Replacements in a nanobody against a DUF6483 family protein

The starting design was a nanobody that rested mainly through its CDR3 loop against two acidic helical stretches and an adjoining loop of a DUF6483 family protein from Clostridiaceae. All structures and binding effects described here were inferred by computation, not observed in experiments.

Target sequence: MLTDDFIIEQSMMIIRFLKTALISPGGGFIEEVEDIPFQSPQLEIKKELESLMKQKEYCQAEDLLYEQLEQEESDDNLCLGLWFYNRLLGEDEKTMEEHNFGKDEILAGLKELESKKIDF

Starting nanobody: QVQLVESGGGSVQAGGSLRLSCAASGKLSSFRGIGWFRQAPGKEREGVAALNTKDGSTYYADSVKGRFTVSLDNAKNTVYLQMNSLKPEDTALYYCAAFRGHRSDFLNPNYYTYWGQGTQVTVSA

Structure prediction before any mutation:
């Protein structure tokens, strides 16, 4: 339904929104999503997410993220979600599809994060 | 640690009915997808029936449409598979499975991250 270019464009729009709407860990603005200064416990979860993504376990990684969001929809956990989906946009698309994760699922996840910030 | 536990399996004659239950240690409504899968000896695991907990949509393999019904009872924290008009071809180990994140195919077992141990269903001619 959606082209890859459209999915990337919409995802980047949502990433930009979330960068401005979320408070960085420790306060202030998010300059670069890649460099968000996570503190515990989100730092440990980020390391687990990185390990799962290195193993190409993308569905398991996304489910771990949602376990955190279920516990608390804090800005710190939403920043973790922002970081996660931004990282997936940089992953090799063919590899992700071979491991049961499509680029359209990145957009769906970013839309859900956006909705949590809009509806407070 | 989420645990899914199936029950209700057994032996039945062709044309009969069984109802499978799946209980969870955590809230089933917290999962976005919950599904039933089956695996017969020497075959690949296949999707049977599933539901989307956010909007109530249900999904069925063509081979079971009209005969099987998946439902979720939030009050009992249990998902059910009602199996009617059973055929010998329905004989398999039946699994309950779930996922939390965004997935596009609710009947694809590769998209599921939480699995039960299975309950045997045997349908004799």
């Amino acid at each position: 339904m959606l082209t890859d270019d459209f999915i990337i464009e919409q995802s980047m729009m949502i990433i930009r929104f979330l960068k401005t709407a979320l408070i960085s860990p420790g306060g202030g603005f998010i300059e670069e999503v890649e460099d968000i200064p996570f503190q515990s416990p989100q730092l440990e979860i980020k390391k687990e997410l990185e390990s799962l993504m290195k193993q190409k376990e993308y569905c398991q990684a996304e489910d771990l993220l949602y376990e955190q969001l279920e516990q608390e929809e804090s800005d710190d956990n939403l920043c973790l979600g922002l970081w996660f989906y931004n990282r997936l946009l940089g992953e090799d698309e063919k590899t992700m599809e071979e491991h049961n994760f499509g680029k359209d699922e990145i957009l769906a996840g970013l839309k859900e994060l956006e909705s949590k910030k809009i509806d407070f | 640690q989420v645990q899914l536990v199936e029950s209700g399996g057994g032996s039945v004659q062709a044309g009969g009915s069984l109802r499978l239950s799946c209980a969870a240690s955590g809230k089933l409504s917290s999962f976005r997808g919950i599904g039933w899968f089956r695996q017969a000896p020497g075959k690949e695991r296949e999707g049977v029936a599933a539901l989307n907990t956010k909007d109530g949509s249900t999904y069925y393999a063509d081979s079971v449409k009209g005969r099987f019904t998946v439902s979720l009872d939030n009050a009992k924290n249990t998902v059910y598979l009602q199996m009617n008009s059973l055929k010998p071809e329905d004989t398999a180990l039946y699994y309950c499975a779930a996922f939390r994140g965004h997935r596009s195919d609710f009947l694809n077992p590769n998209y599921y991250t939480y699995w039960g141990q299975g309950t045997q269903v045997t349908v004799s001619a």

Numbering runs sequentially along each chain, without an antibody scheme. The binder's CDR3 residues Arg100, Gly101, Arg103, Thr113 and Tyr114 gathered around target Asp63, while its His102 spanned both helical stretches. From CDR1, Ser30 and Arg32 reached target Glu70 and Glu112, respectively. Each candidate was built on and compared with the template, meaning the best design up to that point.

The first candidate carried S104Q+N110G+Y111S in CDR3. Ser104 had made a backbone hydrogen bond to target Glu105, Tyr111 had rested on target Asn100, and Asn110 had grazed it. Predicted binding was stronger, and this became the template. Gln104 kept the backbone bond and reached target Asp104, while binder Asn108 gained a hydrogen bond to Asn100. A longer reach and reduced bulk nearby may both have helped, but their effects could not be separated.

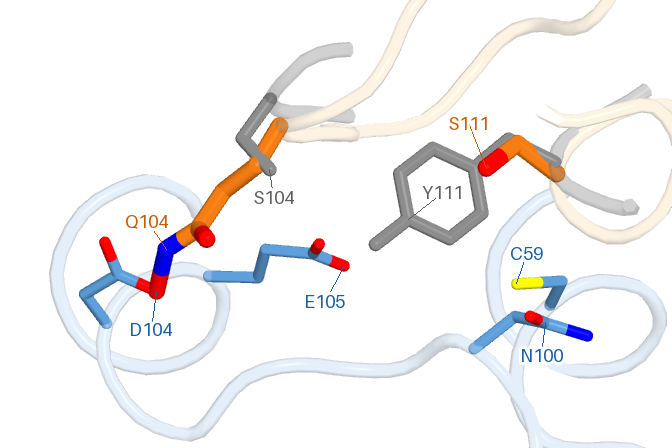
S104Q and Y111S near target Cys59, Asn100, Asp104 and Glu105, with old side chains gray, new ones orange and target residues blue. In every panel, a dashed line is a polar contact in that particular model; only those that persist from model to model count as bonds in the text.

Next came G101F+H102G+S111A. Gly101 had bonded through its backbone to target Asp63, His102 had engaged target Glu62, Tyr66, Ala108, Gly109 and Glu112, and Ser111 had made only glancing contact. The candidate was expected to be a much weaker binder, and no reliable placement emerged. Crowding at 101 or an emptied site at 102 could have been responsible.

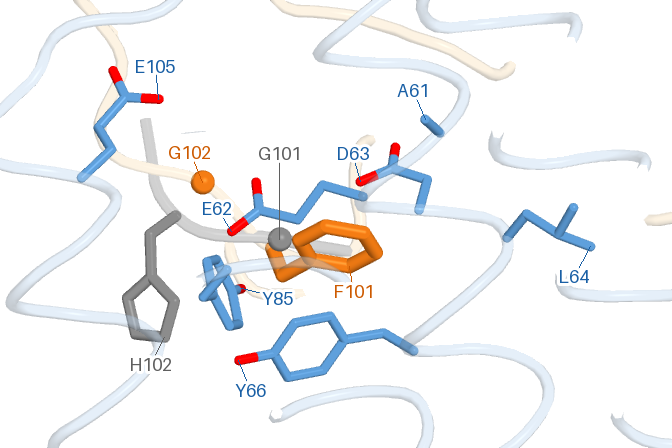
H102G and G101F laid onto the template's pose, near target Glu62, Asp63, Tyr66 and Glu105.

Y114W changed a CDR3 tyrosine that lay against target Asp63 and hydrogen-bonded to target Glu67. It was predicted to diminish binding sharply. Tryptophan still covered Asp63 but lost the Glu67 bond, and binder Ser30 let go of Glu70. An aromatic ring alone apparently could not substitute for a well-placed hydroxyl.

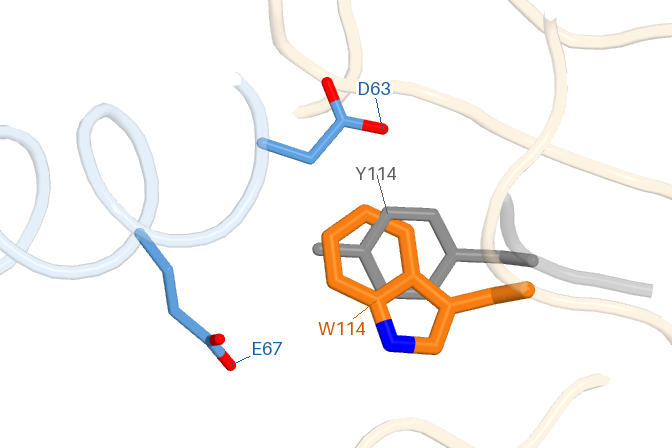
Y114W beside target Asp63 and Glu67.

In T113K, the outgoing threonine had nestled against target Cys59, Gln60 and Asp63, hydrogen-bonding to the last. Predicted binding was far weaker. Lysine formed a salt bridge with target Glu105, but the pose shifted and binder Arg100 lost its hold on Asp63. The site probably suited a short polar side chain, even on so acidic a surface.

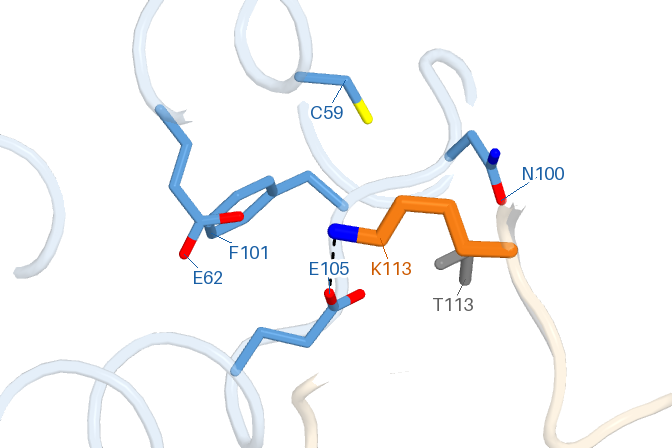
T113K near target Cys59, Asn100 and Glu105, with the old binder laid onto the new pose.

R100E reversed the charge of an arginine that lay along target Asp63, Tyr66 and Glu67 and formed a salt bridge with Glu70. This candidate was predicted to bind much worse. The backbone bond to Asp63 survived, but the salt bridge disappeared and the new carboxylate sat close to Glu67, probably trading attraction for repulsion.

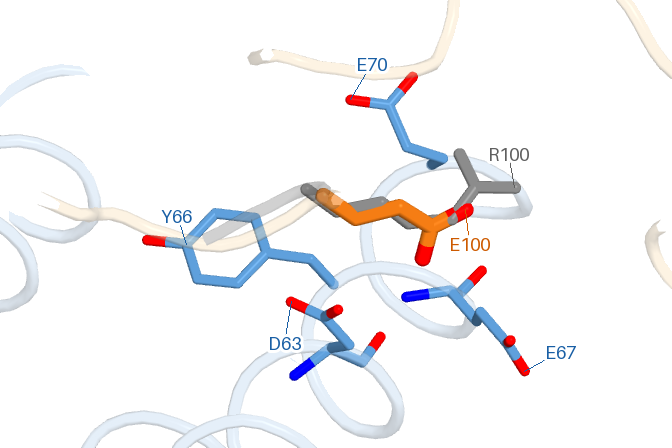
R100E among target Asp63, Tyr66, Glu67 and Glu70.

H102Y replaced the histidine whose contacts included hydrogen bonds to target Tyr66 and Glu112. Predicted binding was weaker. Tyrosine touched target Ala108 and Glu112 but made neither bond, and neighboring binder Arg103 lost its bond to the Cys59 backbone. The larger rigid ring may have fitted poorly between the helices.

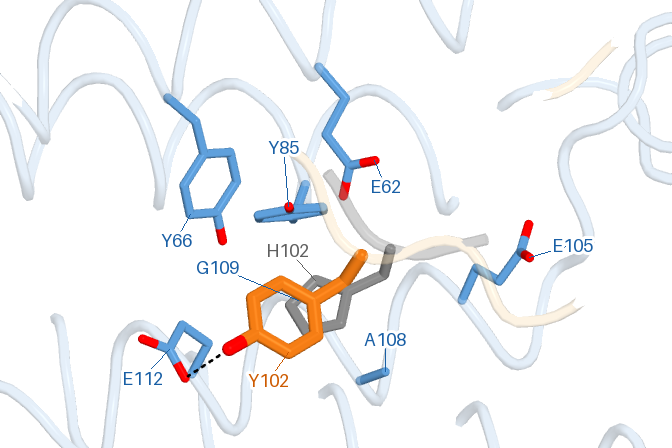
H102Y near target Glu62, Tyr66, Ala108 and Glu112.

R100V put a short, branched, neutral residue in place of the arginine paired with target Glu70. The result was expected to be a far weaker binder. Valine kept the backbone bond to target Asp63 and touched Tyr66, but the salt bridge was gone and binder His102 lost bonds too. Avoiding repulsion was seemingly not enough, which suggested that arginine's length and positive charge mattered.

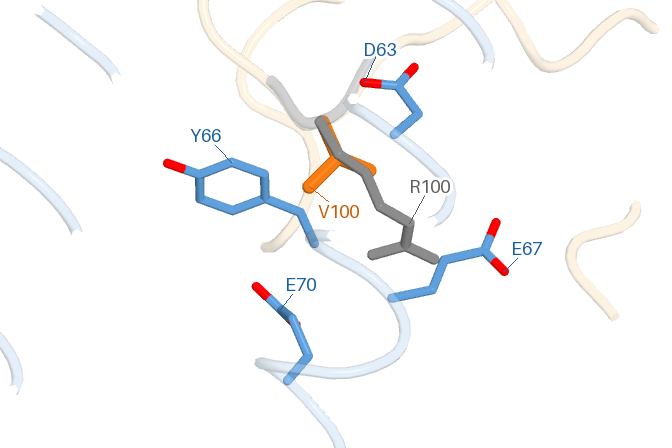
R100V beside target Asp63, Tyr66, Glu67 and Glu70.

With Y114R, the tyrosine contacting target Asp63 and Glu67 gave way to a positive residue. The replacement was predicted to diminish binding. Arginine found no lasting partner, and both CDR1 links to the target were lost. As with tryptophan, the missing Glu67 bond suggested that tyrosine's particular geometry was needed.

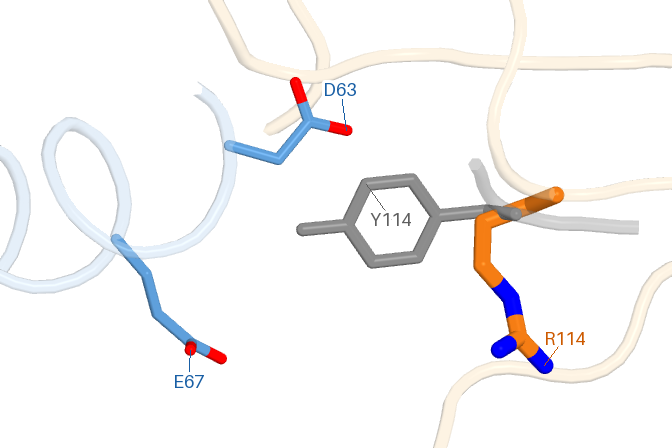
Y114R near target Asp63 and Glu67.

R32E altered the CDR1 arginine that formed a salt bridge with target Glu112. Predicted binding became much weaker. Glutamate made no steady contact, and binder His102 lost its hydrogen bonds to target Tyr66 and Glu112. A negative charge facing this acidic patch was a likely cause.

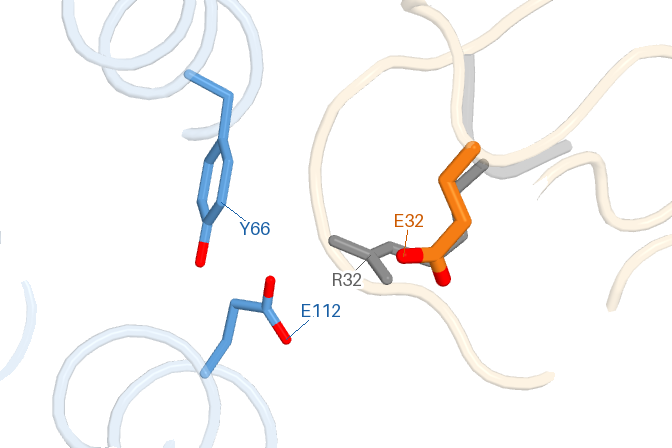
R32E near target Tyr66 and Glu112.

G110I added a side chain where CDR3 had only brushed target Cys59 and Asn100. The candidate was predicted to bind worse. Isoleucine leaned on target His99 and Asn100, and binder Ser111 bonded to Asn100, but binder Asn108 lost its own bond there. The branched bulk may have displaced the loop, offsetting the added contact.

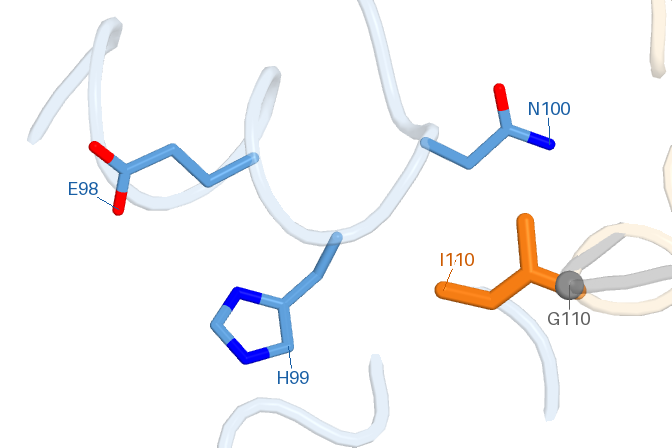
G110I beside target Glu98, His99 and Asn100.

R32K+H102A+R103Y changed the binder's Glu112 partner, its helix-spanning histidine, and an arginine that contacted target Cys59 and formed salt bridges with Glu62 and Asp63. Predicted binding was far weaker, and the nanobody could not be placed with confidence. Losing the Arg103 charge pairs was a plausible cause, although that replacement was never tested alone.

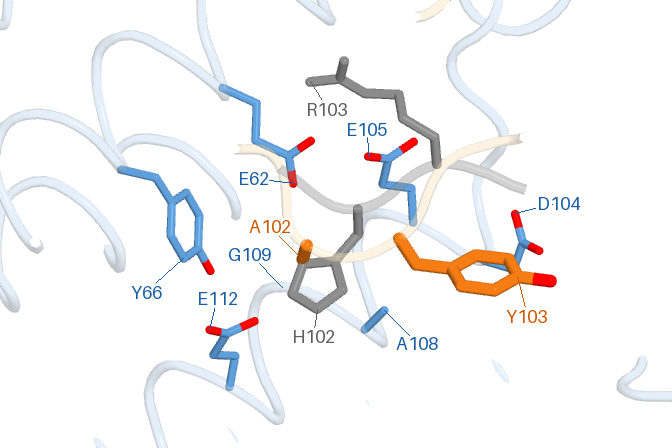
H102A and R103Y near target Glu62, Tyr66, Glu105 and Glu112.

S111T added a methyl group to a serine that skimmed target Cys59 and Asn100. This was expected to be a weaker binder. Threonine touched the target just as lightly, yet binder His102 lost its bonds to Tyr66 and Glu112. The local contacts did not explain this, though branching might have altered the loop's shape.

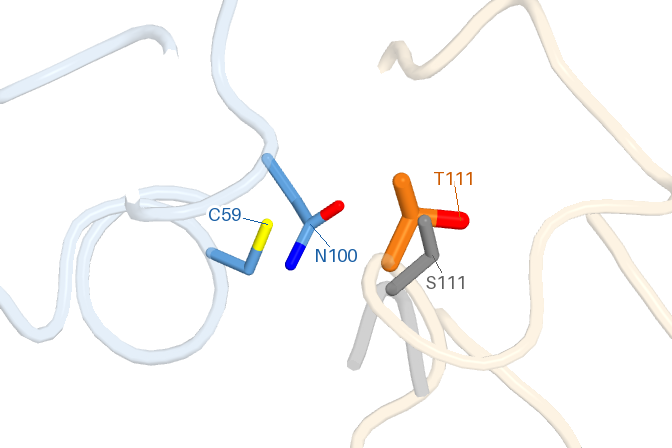
S111T near target Cys59 and Asn100.

H102S shrank the histidine lying against target Tyr66, Ala108, Gly109 and Glu112. Predicted binding was essentially unchanged, and the template was retained. Serine hydrogen-bonded to target Glu62 and to the backbone of Glu105 and Gly109. These bonds probably compensated for the lost ring, so histidine itself appeared dispensable.

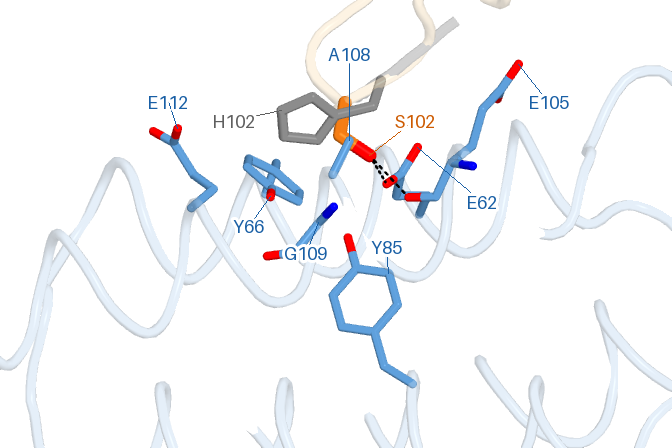
H102S among target Glu62, Tyr66, Glu105, Gly109 and Glu112.

F99S removed a CDR3 ring that had only slight contact with target Asp63. It was predicted to diminish binding. Serine was equally peripheral, but binder Ser30 lost its bond to Glu70 and His102 its backbone bond to Glu62. Phenylalanine may have supported the binding loops from within the nanobody.

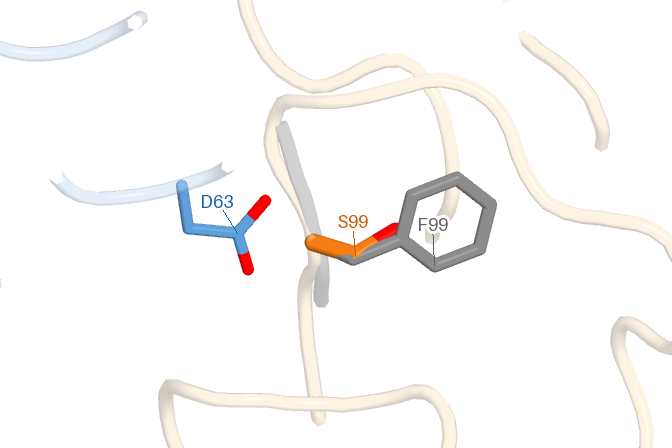
F99S near target Asp63.

R32Y exchanged the arginine paired with target Glu112 for a neutral aromatic residue. The candidate was predicted to bind better and became the template. Tyrosine had no persistent target contact, and binder Arg103 gained contact with Glu105 while His102 lost several interactions. The contacts did not account for the gain. They did suggest that glutamate had suffered here from its charge more than from the missing salt bridge.

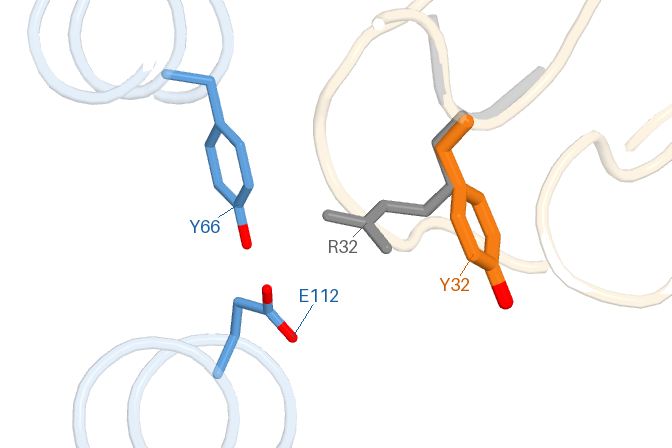
R32Y near target Tyr66 and Glu112.

In F99Y+N108S+S111D, Asn108 had been hydrogen-bonded to target Asn100, while Phe99 and Ser111 had only grazed the target. Predicted binding was weaker. All the new side chains made marginal contact, and the Asn100 bond was gone. That loss or the added negative charge could have contributed, but neither was isolated.

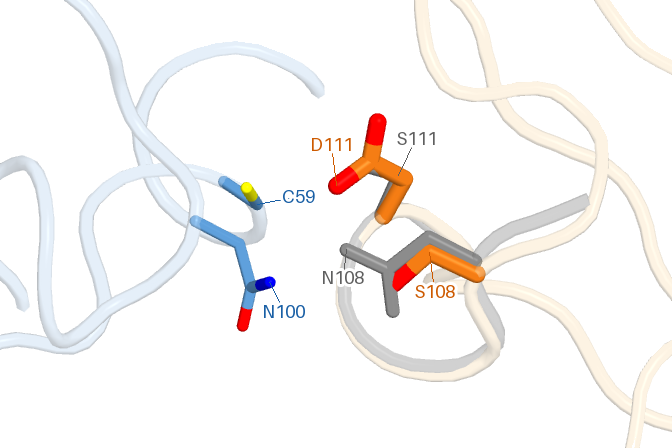
S111D and N108S beside target Cys59 and Asn100.

H102M replaced a histidine that, in the Tyr32 template, simply rested against target Tyr66 and Glu112. It was predicted to boost binding and was carried forward. Methionine kept those contacts, added Ala108 and Gly109, and restored the backbone bond to Glu62. Its flexible, nonpolar chain probably followed the space between the helices better than a rigid ring could.

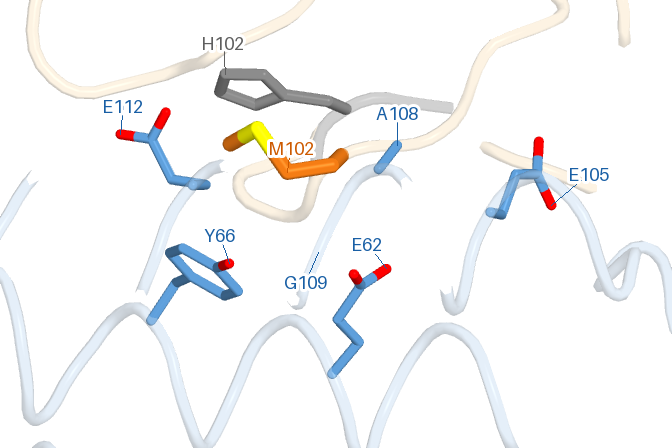
H102M among target Glu62, Tyr66, Ala108, Gly109 and Glu112.

Q104N shortened a glutamine that lay against target Glu105 and bonded to it through the backbone. Predicted binding stayed about the same, so the template stood. Asparagine kept that bond without the side-chain packing, and binder Met102 lost its bond to Glu62. The backbone interaction at 104 seemed to matter more than side-chain length.

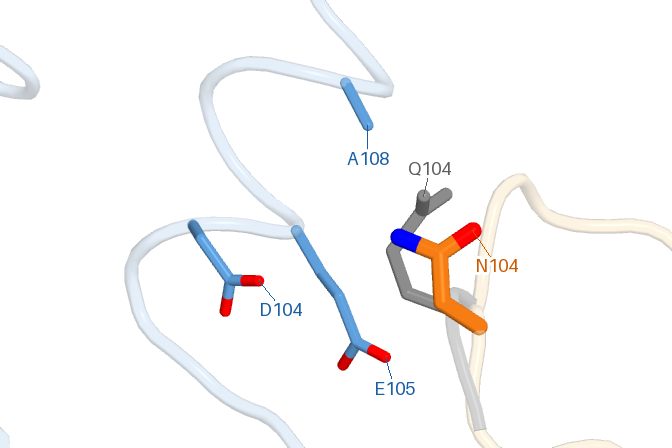
Q104N near target Asp104, Glu105 and Ala108.

The best design overall carried R32Y+H102M+S104Q+N110G+Y111S and was expected to be a much stronger binder than the start. In its confidently modelled interface, binder Lys54 of CDR2 supplied the salt bridge to target Glu112.

Final nanobody: QVQLVESGGGSVQAGGSLRLSCAASGKLSSFYGIGWFRQAPGKEREGVAALNTKDGSTYYADSVKGRFTVSLDNAKNTVYLQMNSLKPEDTALYYCAAFRGMRQDFLNPGSYTYWGQGTQVTVSA

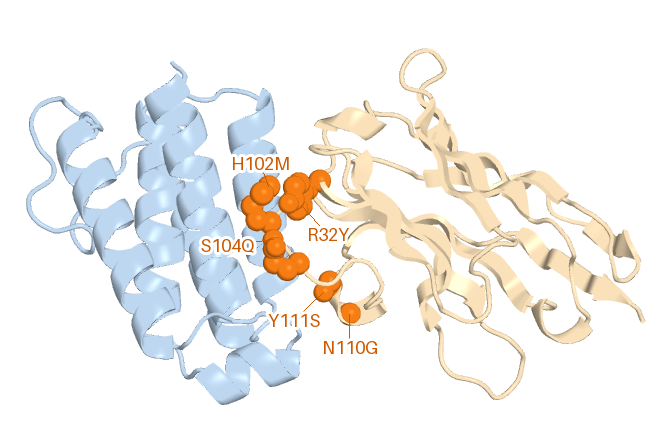
The whole final complex, with the target pale blue, the binder pale orange and side chains that differ from the start shown as orange spheres.

For this target, the predictions favored a CDR3 fitted closely around Asp63. They called for arginine at binder position 100 to reach Glu70, a short polar threonine at 113, and tyrosine at 114 to bond with Glu67. Gly101 and Arg103 also carried central contacts, although they were only changed in combinations. Between the helices, position 102 did best with flexible, nonpolar methionine and had tolerated serine in an earlier template. Either amide served at 104.

Around that core, the predictions favored tyrosine at 32, phenylalanine at 99, an Asn108 able to reach target Asn100, and small residues at 110 and 111. They disfavored acids at 32 and 100, larger rings at 102 and 114, and branched side chains at 110 and 111. Positive charge was no general remedy for this acidic surface, since lysine at 113 and arginine at 114 both weakened predicted binding.